# Substitutions in an antibody Fv against a Nitrosomonas CheW-like domain

The target was a CheW-like domain from Nitrosomonas: MTINAMPERQSSLTEQINKKAQETSATIPVLGITIGEDRWLIPMSNISEILPVPKITPVFLTQPWFLGVINVRGNVYGLCDLSHYLDNTSTCISAKNRVFLTIPRLGVSYAMLAGSVLGIRNLMEFVPQSDHEDKRPVVAGIYKDRQDRLWRMLNLPALLQLESFQRAGS

The starting Fv, numbered sequentially along each chain, was: VH: QVQLVQSGAEVKKPGASVKVSCKAFGYTFTSYNMHWVRQAPGQGLEWVGWIKPAKGKTNYAQKFQGRVTMTRDTSISTAYMELSRLRSDDTAVYYCARDSKGNDALAIWGQGTMVTVSS VL: DIQMTQSPSSVSASVGDRVTIACRASESIYNELNWYQQRPGKAPQLLIYADDKLASGVPSRFSGSGSGTDFTLTINSLQPEDFATYYCQQTDDLPLTFGGGTKLEIK

Predicted structure:
């Protein structure tokens, strides 16, 4: 199931603007999600699909943040609770949670459990913050939105390469 | 105890200005945004804008742009809202309210200041 | 601007009743929805933020639900102090906007 994006502005505005020198640097789609109480951005280029939480098949002898495996149209993914992995706080799954699938090019079939989905956003509407306190490798950057709220950009490739993440077996 | 205490009621004539104060107690004044919300008698709530006390950055609802000015004095932990060129439909209770970190939820409210605009 | 529509505008209920109040946004606000209670003559107080999270000190008989455009505040086992006006508020986009309010009266 695809999460509804914010409505596009329907202005028959102008091809001149369209000329759009803005075209390449102007639009970088990112998914807004929560992990616990924190706002995170995920580059849409890292995500193949967003769906409701499917039936989870538990797997023995795994870390608590590894919830098990899911089957999406015949493909098996390991499901990670990002809140538990990052902040040691288990997610209480409800109908509001969503799962996003990593793209095949990242080499590993993982799915990530998110809190709430806050919509697809355009990164150019955010202001990067150069002085920030969060130095974890999984944080690609920190941004402020128009309301001056802080968001963390998830470095999904870096997450998937962390030794602690790769050791889902216990 | 976290508390916001506002200045007293004001009666003004059309065309005048009013400045309402909001003094913060019990928390670090510069760590949260201060919002202003008004409520006309018998009516609902209307957001006027916010100020970030640390650097004084503001954001106003378009309806008030050009007539509202929000300021603060960090040395006395006090926020101000000034509304100019008053008219009778500006008659309302004006609230200051502090947000919550990580969202715009208004967790702490002042007691309100009644501003009456009449000829 | 995102318009917020509350229904009903008023409701009469008895102590012990379950009451639901609806709030609809003119476009998706995802889970960016807060609820406030305003007792007569008092300032509003935050009840629920981010759709379904209880603010500090709020009794568990209050709950929020919904997503996207349709949201509901539920009060289980109504108490005498719950007779007040309730407002929803979206925080997805500026300007922040409130619903028109729902007045809960004693039957």
């Amino acid at each position: 199931m695809t999460i509804n994006a914010m409505p596009e502005r329907q202005s028959s505005l102008t091809e001149q603007i369209n000329k759009k020198a803005q075209e390449t640097s102007a639009t970088i789609p990112v998914l807004g999600i929560t992990i616990g109480e924190d706002r995170w951005l995920i580059p849409m280029s890292n995500i193949s699909e967003i769906l409701p939480v499917p039936k989870i098949t538990p797997v023995f002898l795994t870390q608590p943040w590894f919830l098990g495996v899911i089957n999406v149209r015949g493909n098996v993914y390991g499901l990670c609770d990002l809140s538990h992995y990052l902040d040691n706080t288990s997610t209480c799954i409800s109908a509001k949670n969503r799962v996003f699938l990593t793209i095949p090019r990242l080499g590993v079939s993982y799915a990530m459990l998110a809190g709430s989905v806050l919509g697809i956003r355009n990164l150019m509407e955010f202001v990067p913050q150069s002085d920030h306190e969060d130095k974890r490798p999984v944080v690609a950057g920190i941004y402020k939105d128009r309301q001056d709220r802080l968001w963390r950009m998830l470095n999904l490739p870096a997450l998937l390469q962390l030794e602690s993440f790769q050791r889902a077996g216990s | 105890q976290v508390q916001l205490v506002q200045s007293g009621a004001e009666v003004k004539k059309p065309g005048a200005s009013v400045k309402v104060s909001c003094k913060a107690f019990g928390y670090t004044f510069t760590s949260y945004n201060m919002h202003w919300v008004r409520q006309a008698p018998g009516q609902g709530l209307e957001w006027v804008g916010w100020i970030k006390p640390a650097k004084g950055k503001t954001n106003y609802a378009q309806k008030f742009q050009g007539r509202v000015t929000m300021t603060r004095d960090t040395s006395i932990s006090t926020a101000y809202m000034e509304l100019s060129r008053l008219r009778s439909d500006d008659t309302a209770v004006y609230y200051c309210a502090r947000d919550s970190k990580g969202n715009d939820a208004l967790a702490i409210w002042g007691q309100g200041t009644m501003v009456t605009v009449s000829s | 601007d995102i318009q917020m529509t509350q229904s009903p505008s008023s409701v009469s209920a008895s102590v012990g009743d379950r009451v639901t109040i609806a709030c609809r946004a003119s476009e998706s606000i995802y889970n960016e929805l807060n609820w406030y209670q305003q007792r007569p003559g008092k300032a509003p107080q935050l009840l629920i933020y981010a759709d379904d999270k209880l603010a500090s000190g709020v009794p568990s008989r209050f709950s929020g639900s919904g997503s996207g455009t349709d949201f509901t505040l539920t009060i289980n086992s109504l108490q005498p102090e719950d007779f007040a006006t309730y407002y929803c508020q979206q925080t997805d986009d500026l300007p922040l906007t409130f619903g028109g309010g729902t007045k809960l009266e004693i039957k």

All structures, and all judgments of whether binding rose, fell or held steady, were computed rather than measured.

## Light-chain loops and CDR-H3

The first mutant combined L:Y30P, L:D51E and L:L94D, and computed binding went down sharply (H: and L: mark the binder's heavy and light chains; target residues have no prefix). In the starting design, L:Y30 in CDR-L1 lay against L118 and G119, L:D51 in CDR-L2 formed a salt bridge with K96, and L:L94 in CDR-L3 rested on Q147. The mutant could not be placed reliably on the target, and no single substitution could be blamed.

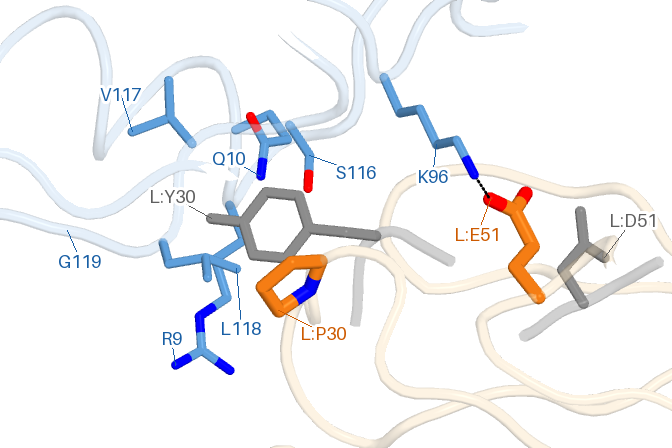
L:Y30P and L:D51E are shown with K96, L118 and G119, with old side chains in gray, new ones in orange and target residues in blue. Each close-up shows one of several predicted models, with close polar atoms joined by dashes; the text counts only contacts that most of the models share.

L:Y30R alone sent computed binding far down. No dependable binding orientation remained, which suggested that a flexible, charged side chain was a poor replacement for an aromatic ring on the nonpolar surface of L118 and G119.

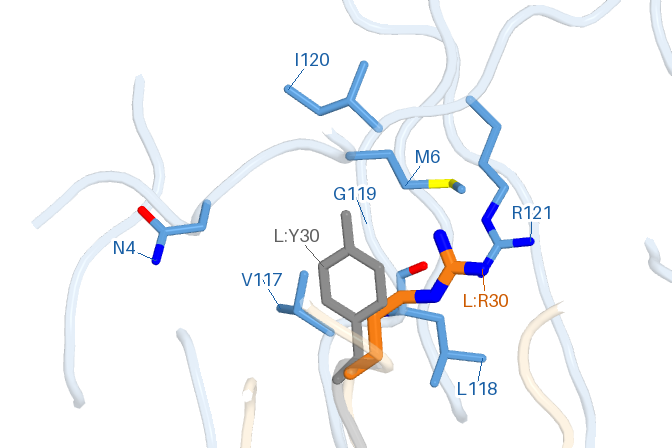
L:Y30R is laid onto the earlier design's pose, near L118, G119 and R121.

With H:D104T in CDR-H3, computed binding was essentially unchanged. Threonine kept the aspartate's hydrogen bond to Q147 and also packed against that residue, while elsewhere H:K57 lost its salt bridge to D148. The starting design remained the current lead.

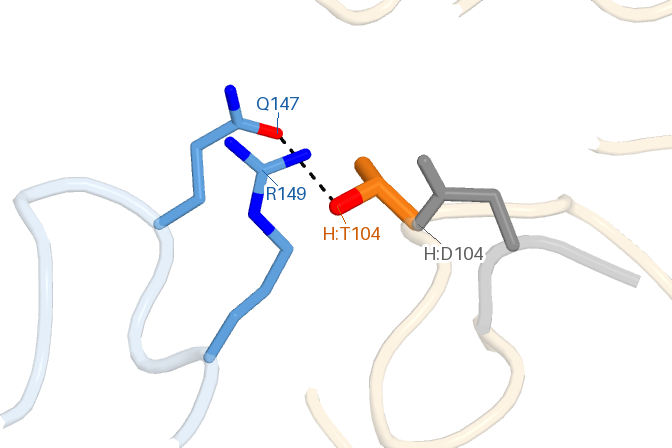
H:D104T is shown beside Q147 and R149.

L:D92Y in CDR-L3 left computed binding about level and was not retained. The aspartate's salt bridge with R121 gave way to tyrosine packing against the same arginine, and L:E32 gained a salt bridge to R121, possibly compensating for the lost charge pair.

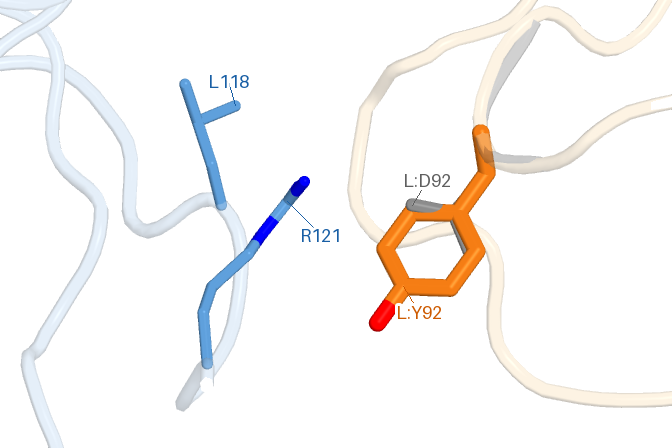
L:D92Y appears with L118 and R121, with the old binder laid onto the new pose.

When L:Y30F, L:D92Q and L:D93L were combined, computed binding dropped steeply. Phenylalanine preserved the ring that had covered L118 and G119, but the acidic partners of R121 and R146, L:D92 and L:D93, were gone. Losing these neighboring charges may have mattered, although there was no trustworthy model of the complex to inspect.

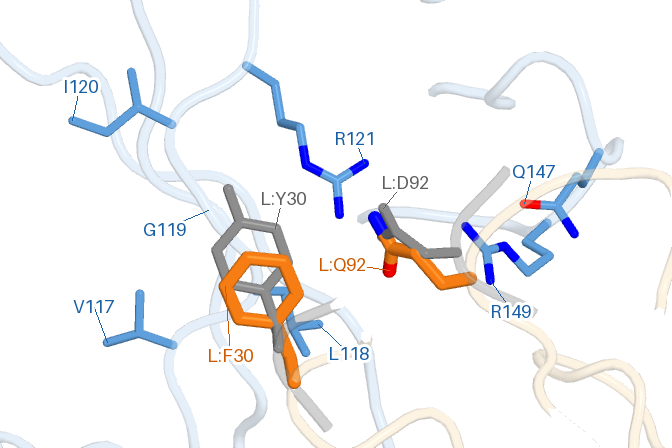
L:Y30F and L:D92Q are shown with L118, G119, R121 and Q147.

For L:Y30F, L:N31I and L:D92Y together, computed binding went up, and this mutant became the current lead. L:F30 covered V117 as well as L118 and G119. L:I31 traded the asparagine's hydrogen bond to S116 for packing against S116 and L118. L:Y92 only grazed R121 and nearby residues, in place of the earlier salt bridge, and H:K57 lost its pairing with D148. Broader nonpolar contact around L118 was a plausible source of the gain, but this mutant alone could not apportion the credit.

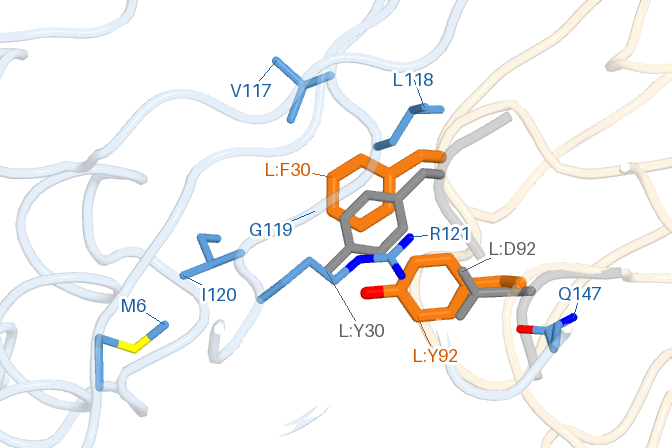
L:Y30F and L:D92Y are shown with V117, L118, G119 and R121.

The reversion L:I31N brought computed binding down. Asparagine recovered the hydrogen bond to S116 but gave up the packing against S116 and L118. The binder also shifted, bringing H:W50 against D148 and restoring the H:K57 salt bridge. Because only one residue changed, the result supported a contribution from isoleucine, probably through its nonpolar contact.

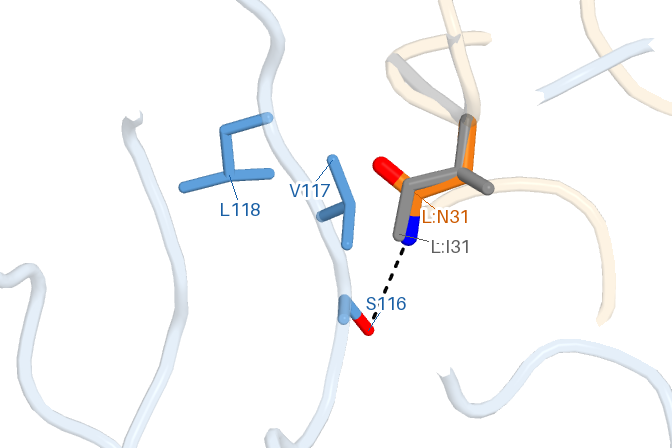
L:I31N appears with S116, V117 and L118, with the old binder laid onto the new pose.

Combining H:D104T, L:I31N and L:Y92Q lowered computed binding relative to the current lead. H:T104 kept the hydrogen bond to Q147, and L:Q92 made a backbone hydrogen bond to Q147 where tyrosine had made only glancing contacts. L:N31, however, scarcely reached S116 and L118. The loss of isoleucine packing may have been enough to explain the decline.

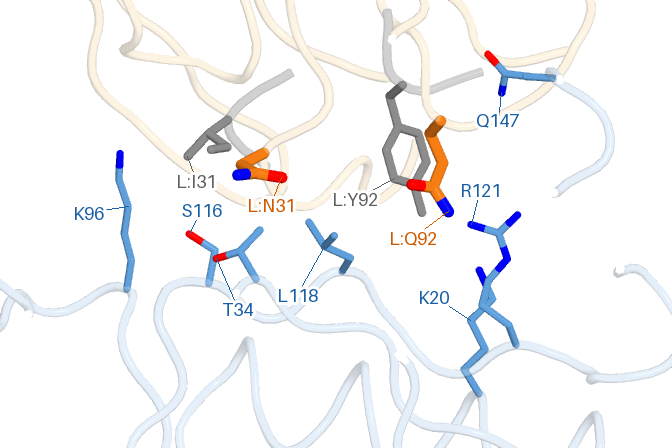
L:Y92Q and L:I31N are shown with S116, L118, R121 and Q147.

## CDR-H3, CDR-L3 and CDR-H2

H:S100T in CDR-H3 made no appreciable difference to computed binding and was not kept. Neither serine nor threonine held a persistent contact with the target, so the added methyl group apparently had nothing to engage.

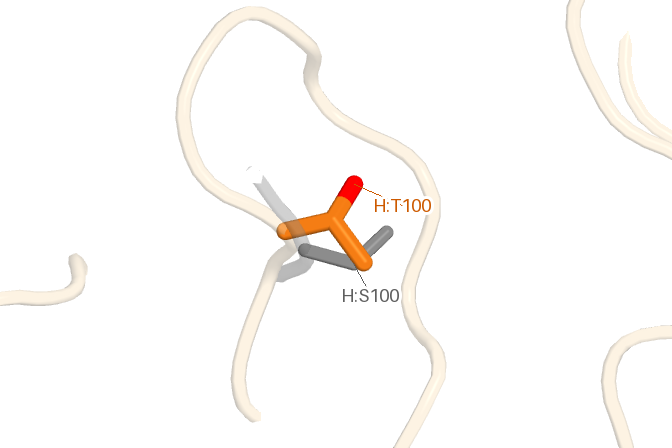
H:S100T is shown with no target residue close enough to be drawn.

The mutant carrying H:G102H, L:Y92Q and L:D93P showed a large fall in computed binding. In the current lead these positions made only light contacts: H:G102 with R39 and R149, L:Y92 around R121, and L:D93 with Q147. Such contacts did not explain the loss, and the mutant had no reliable bound arrangement. Replacing a glycine or introducing a proline restricts the backbone, so altered loop shapes were one possibility.

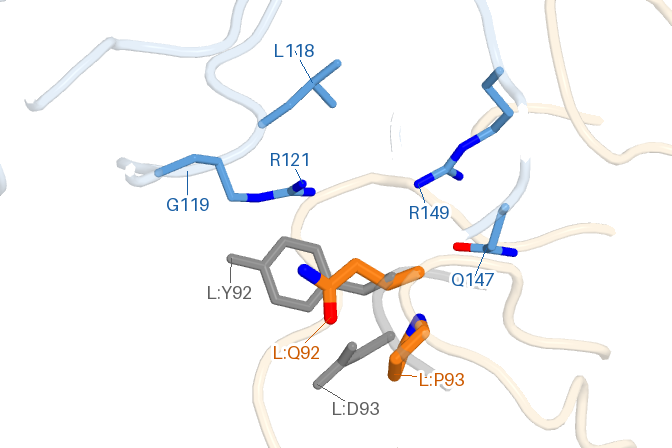
L:Y92Q and L:D93P are shown with R121, Q147 and R149.

After H:K52D in CDR-H2, computed binding went up, making this mutant the current lead. The lysine had packed against D148 and formed a salt bridge with it, whereas aspartate put a negative charge near that acidic residue. This normally unfavorable exchange did not account for the gain. However, H:N33 acquired a hydrogen bond to D148 and H:W50 came to rest against it, suggesting that removing the long lysine let other residues engage D148.

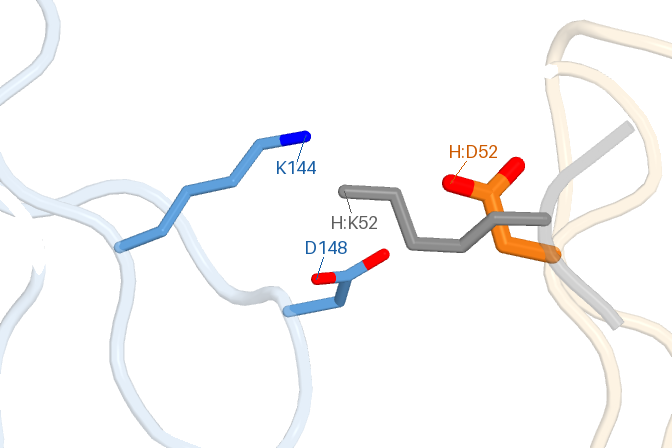
H:K52D is shown with K144 and D148.

## Contacts around Q147, K96 and R39

H:D104Q left computed binding roughly where it was. Glutamine retained hydrogen bonding to Q147 and added both packing and a bond to its backbone. Meanwhile, L:I31 lost a contact with K96 that it made in the current lead. The richer contact with Q147 brought no net benefit, and the substitution was not carried forward.

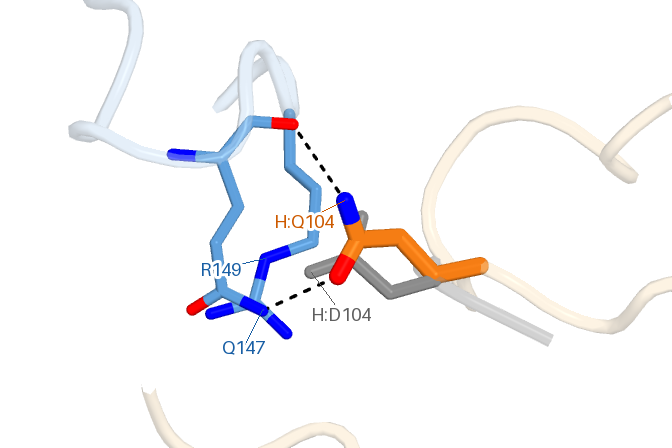
H:D104Q is shown beside Q147 and R149.

With L:I31D, L:D52Q and L:D93N, computed binding went down by a wide margin. L:D31 formed a salt bridge with K96 and a hydrogen bond to S116, but lacked the isoleucine's packing against L118. L:Q52 still touched K96 without the former salt bridge, and L:N93, like the aspartate, only brushed Q147. L:K53 gained a salt bridge to E37. The new charge pairs apparently could not replace what was lost, though the individual effects were not separated.

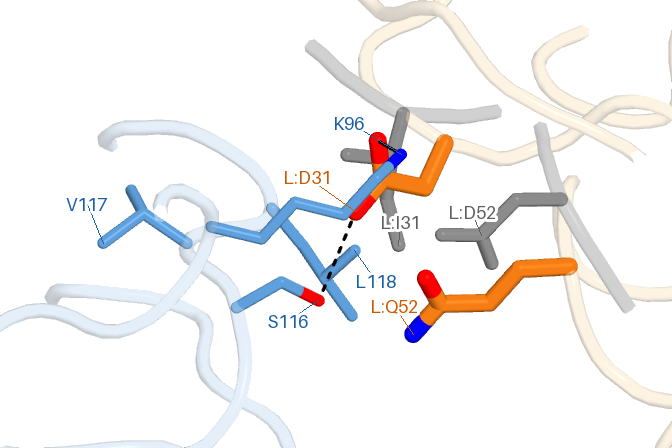
L:I31D and L:D52Q are shown with K96, S116 and L118.

On substituting L:I31V, computed binding held about steady. Valine only skimmed K96, S116, V117 and L118, where isoleucine had packed against K96, S116 and L118. A branched, nonpolar side chain therefore seemed to matter more than its exact reach. The current lead kept isoleucine.

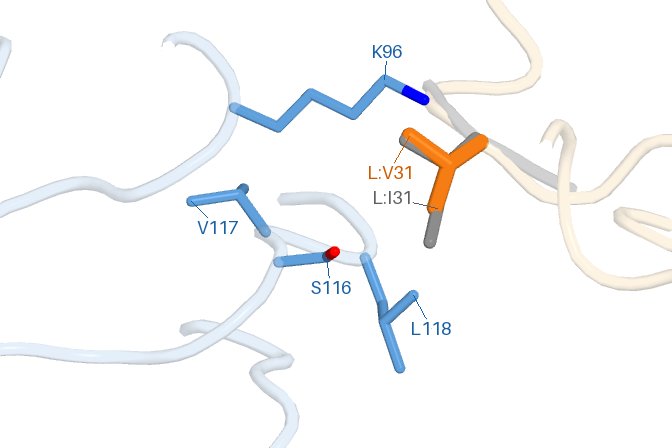
L:I31V is shown with K96, S116, V117 and L118.

H:D104T, applied to the current lead, raised computed binding and was carried forward. Threonine hydrogen-bonded to Q147 as aspartate had, so the direct contact did not explain the gain. Elsewhere, L:Y92 gained a backbone hydrogen bond to Q147 and L:L94 settled against R146. The same substitution had been neutral in the starting design, suggesting that its benefit depended on the changes adopted since.

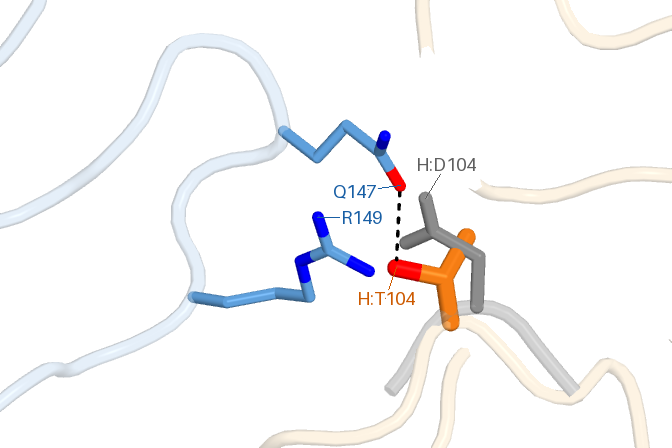
H:D104T is shown with Q147 and R149.

H:G102E produced little change in computed binding, and the current lead stood. Glutamate preserved the glycine's backbone hydrogen bond to R39 and formed no salt bridge, so the added charge appeared to find no use.

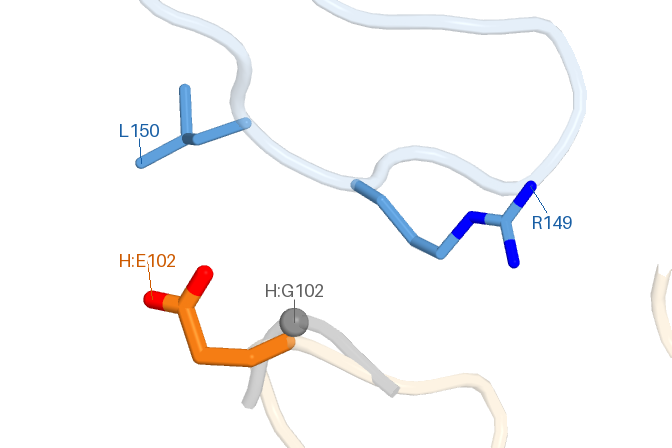
H:G102E is shown with R149 and L150.

## The interface as a whole

The best design carried H:K52D, H:D104T, L:Y30F, L:N31I and L:D92Y. Its computed binding was far above that of the starting design, and its interface was predicted with confidence.

Its sequence was: VH: QVQLVQSGAEVKKPGASVKVSCKAFGYTFTSYNMHWVRQAPGQGLEWVGWIDPAKGKTNYAQKFQGRVTMTRDTSISTAYMELSRLRSDDTAVYYCARDSKGNTALAIWGQGTMVTVSS VL: DIQMTQSPSSVSASVGDRVTIACRASESIFIELNWYQQRPGKAPQLLIYADDKLASGVPSRFSGSGSGTDFTLTINSLQPEDFATYYCQQTYDLPLTFGGGTKLEIK

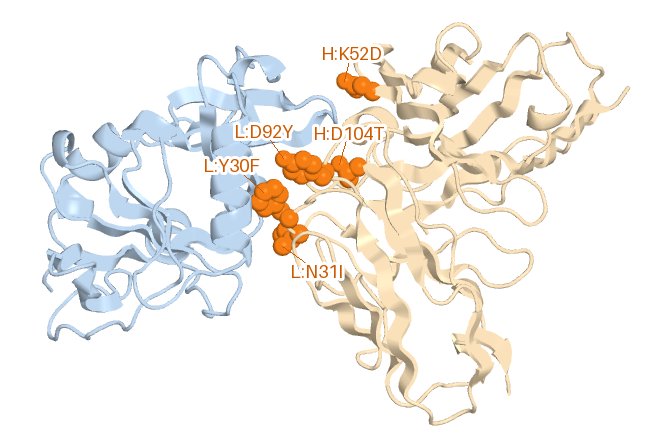
The whole final complex is shown with the target in pale blue, the binder in pale orange and side chains that differ from the start as orange spheres.

The predictions favored nonpolar coverage of the target strand around L118, with an aromatic ring at L:30 and isoleucine or valine at L:31. Acidic residues met the surrounding basic groups: L:E32 paired with R39, R121 and R149, L:D51 and L:D52 with K96, L:D93 with R146, and L:E27 with K20. None of these acids was tested alone.

Around Q147 and D148, the predictions favored hydrogen bonds and packing, supplied by H:T104, H:N33, H:W50 and L:L94, along with backbone bonds involving L:T91 and L:Y92. Salt bridges were not always worth keeping, since aspartate outperformed lysine at H:52 and tyrosine could replace aspartate at L:92.

The clearest choices to avoid were arginine at L:30 and asparagine at L:31. Proline at L:30, aspartate at L:31, glutamine at L:92 and replacements of L:D51, L:D52, L:D93 or L:L94 also accompanied lower computed binding, but were tested only in combinations. Overall, the predictions favored a binder that covered the nonpolar strand while keeping the acidic residues facing K96 and the nearby arginines.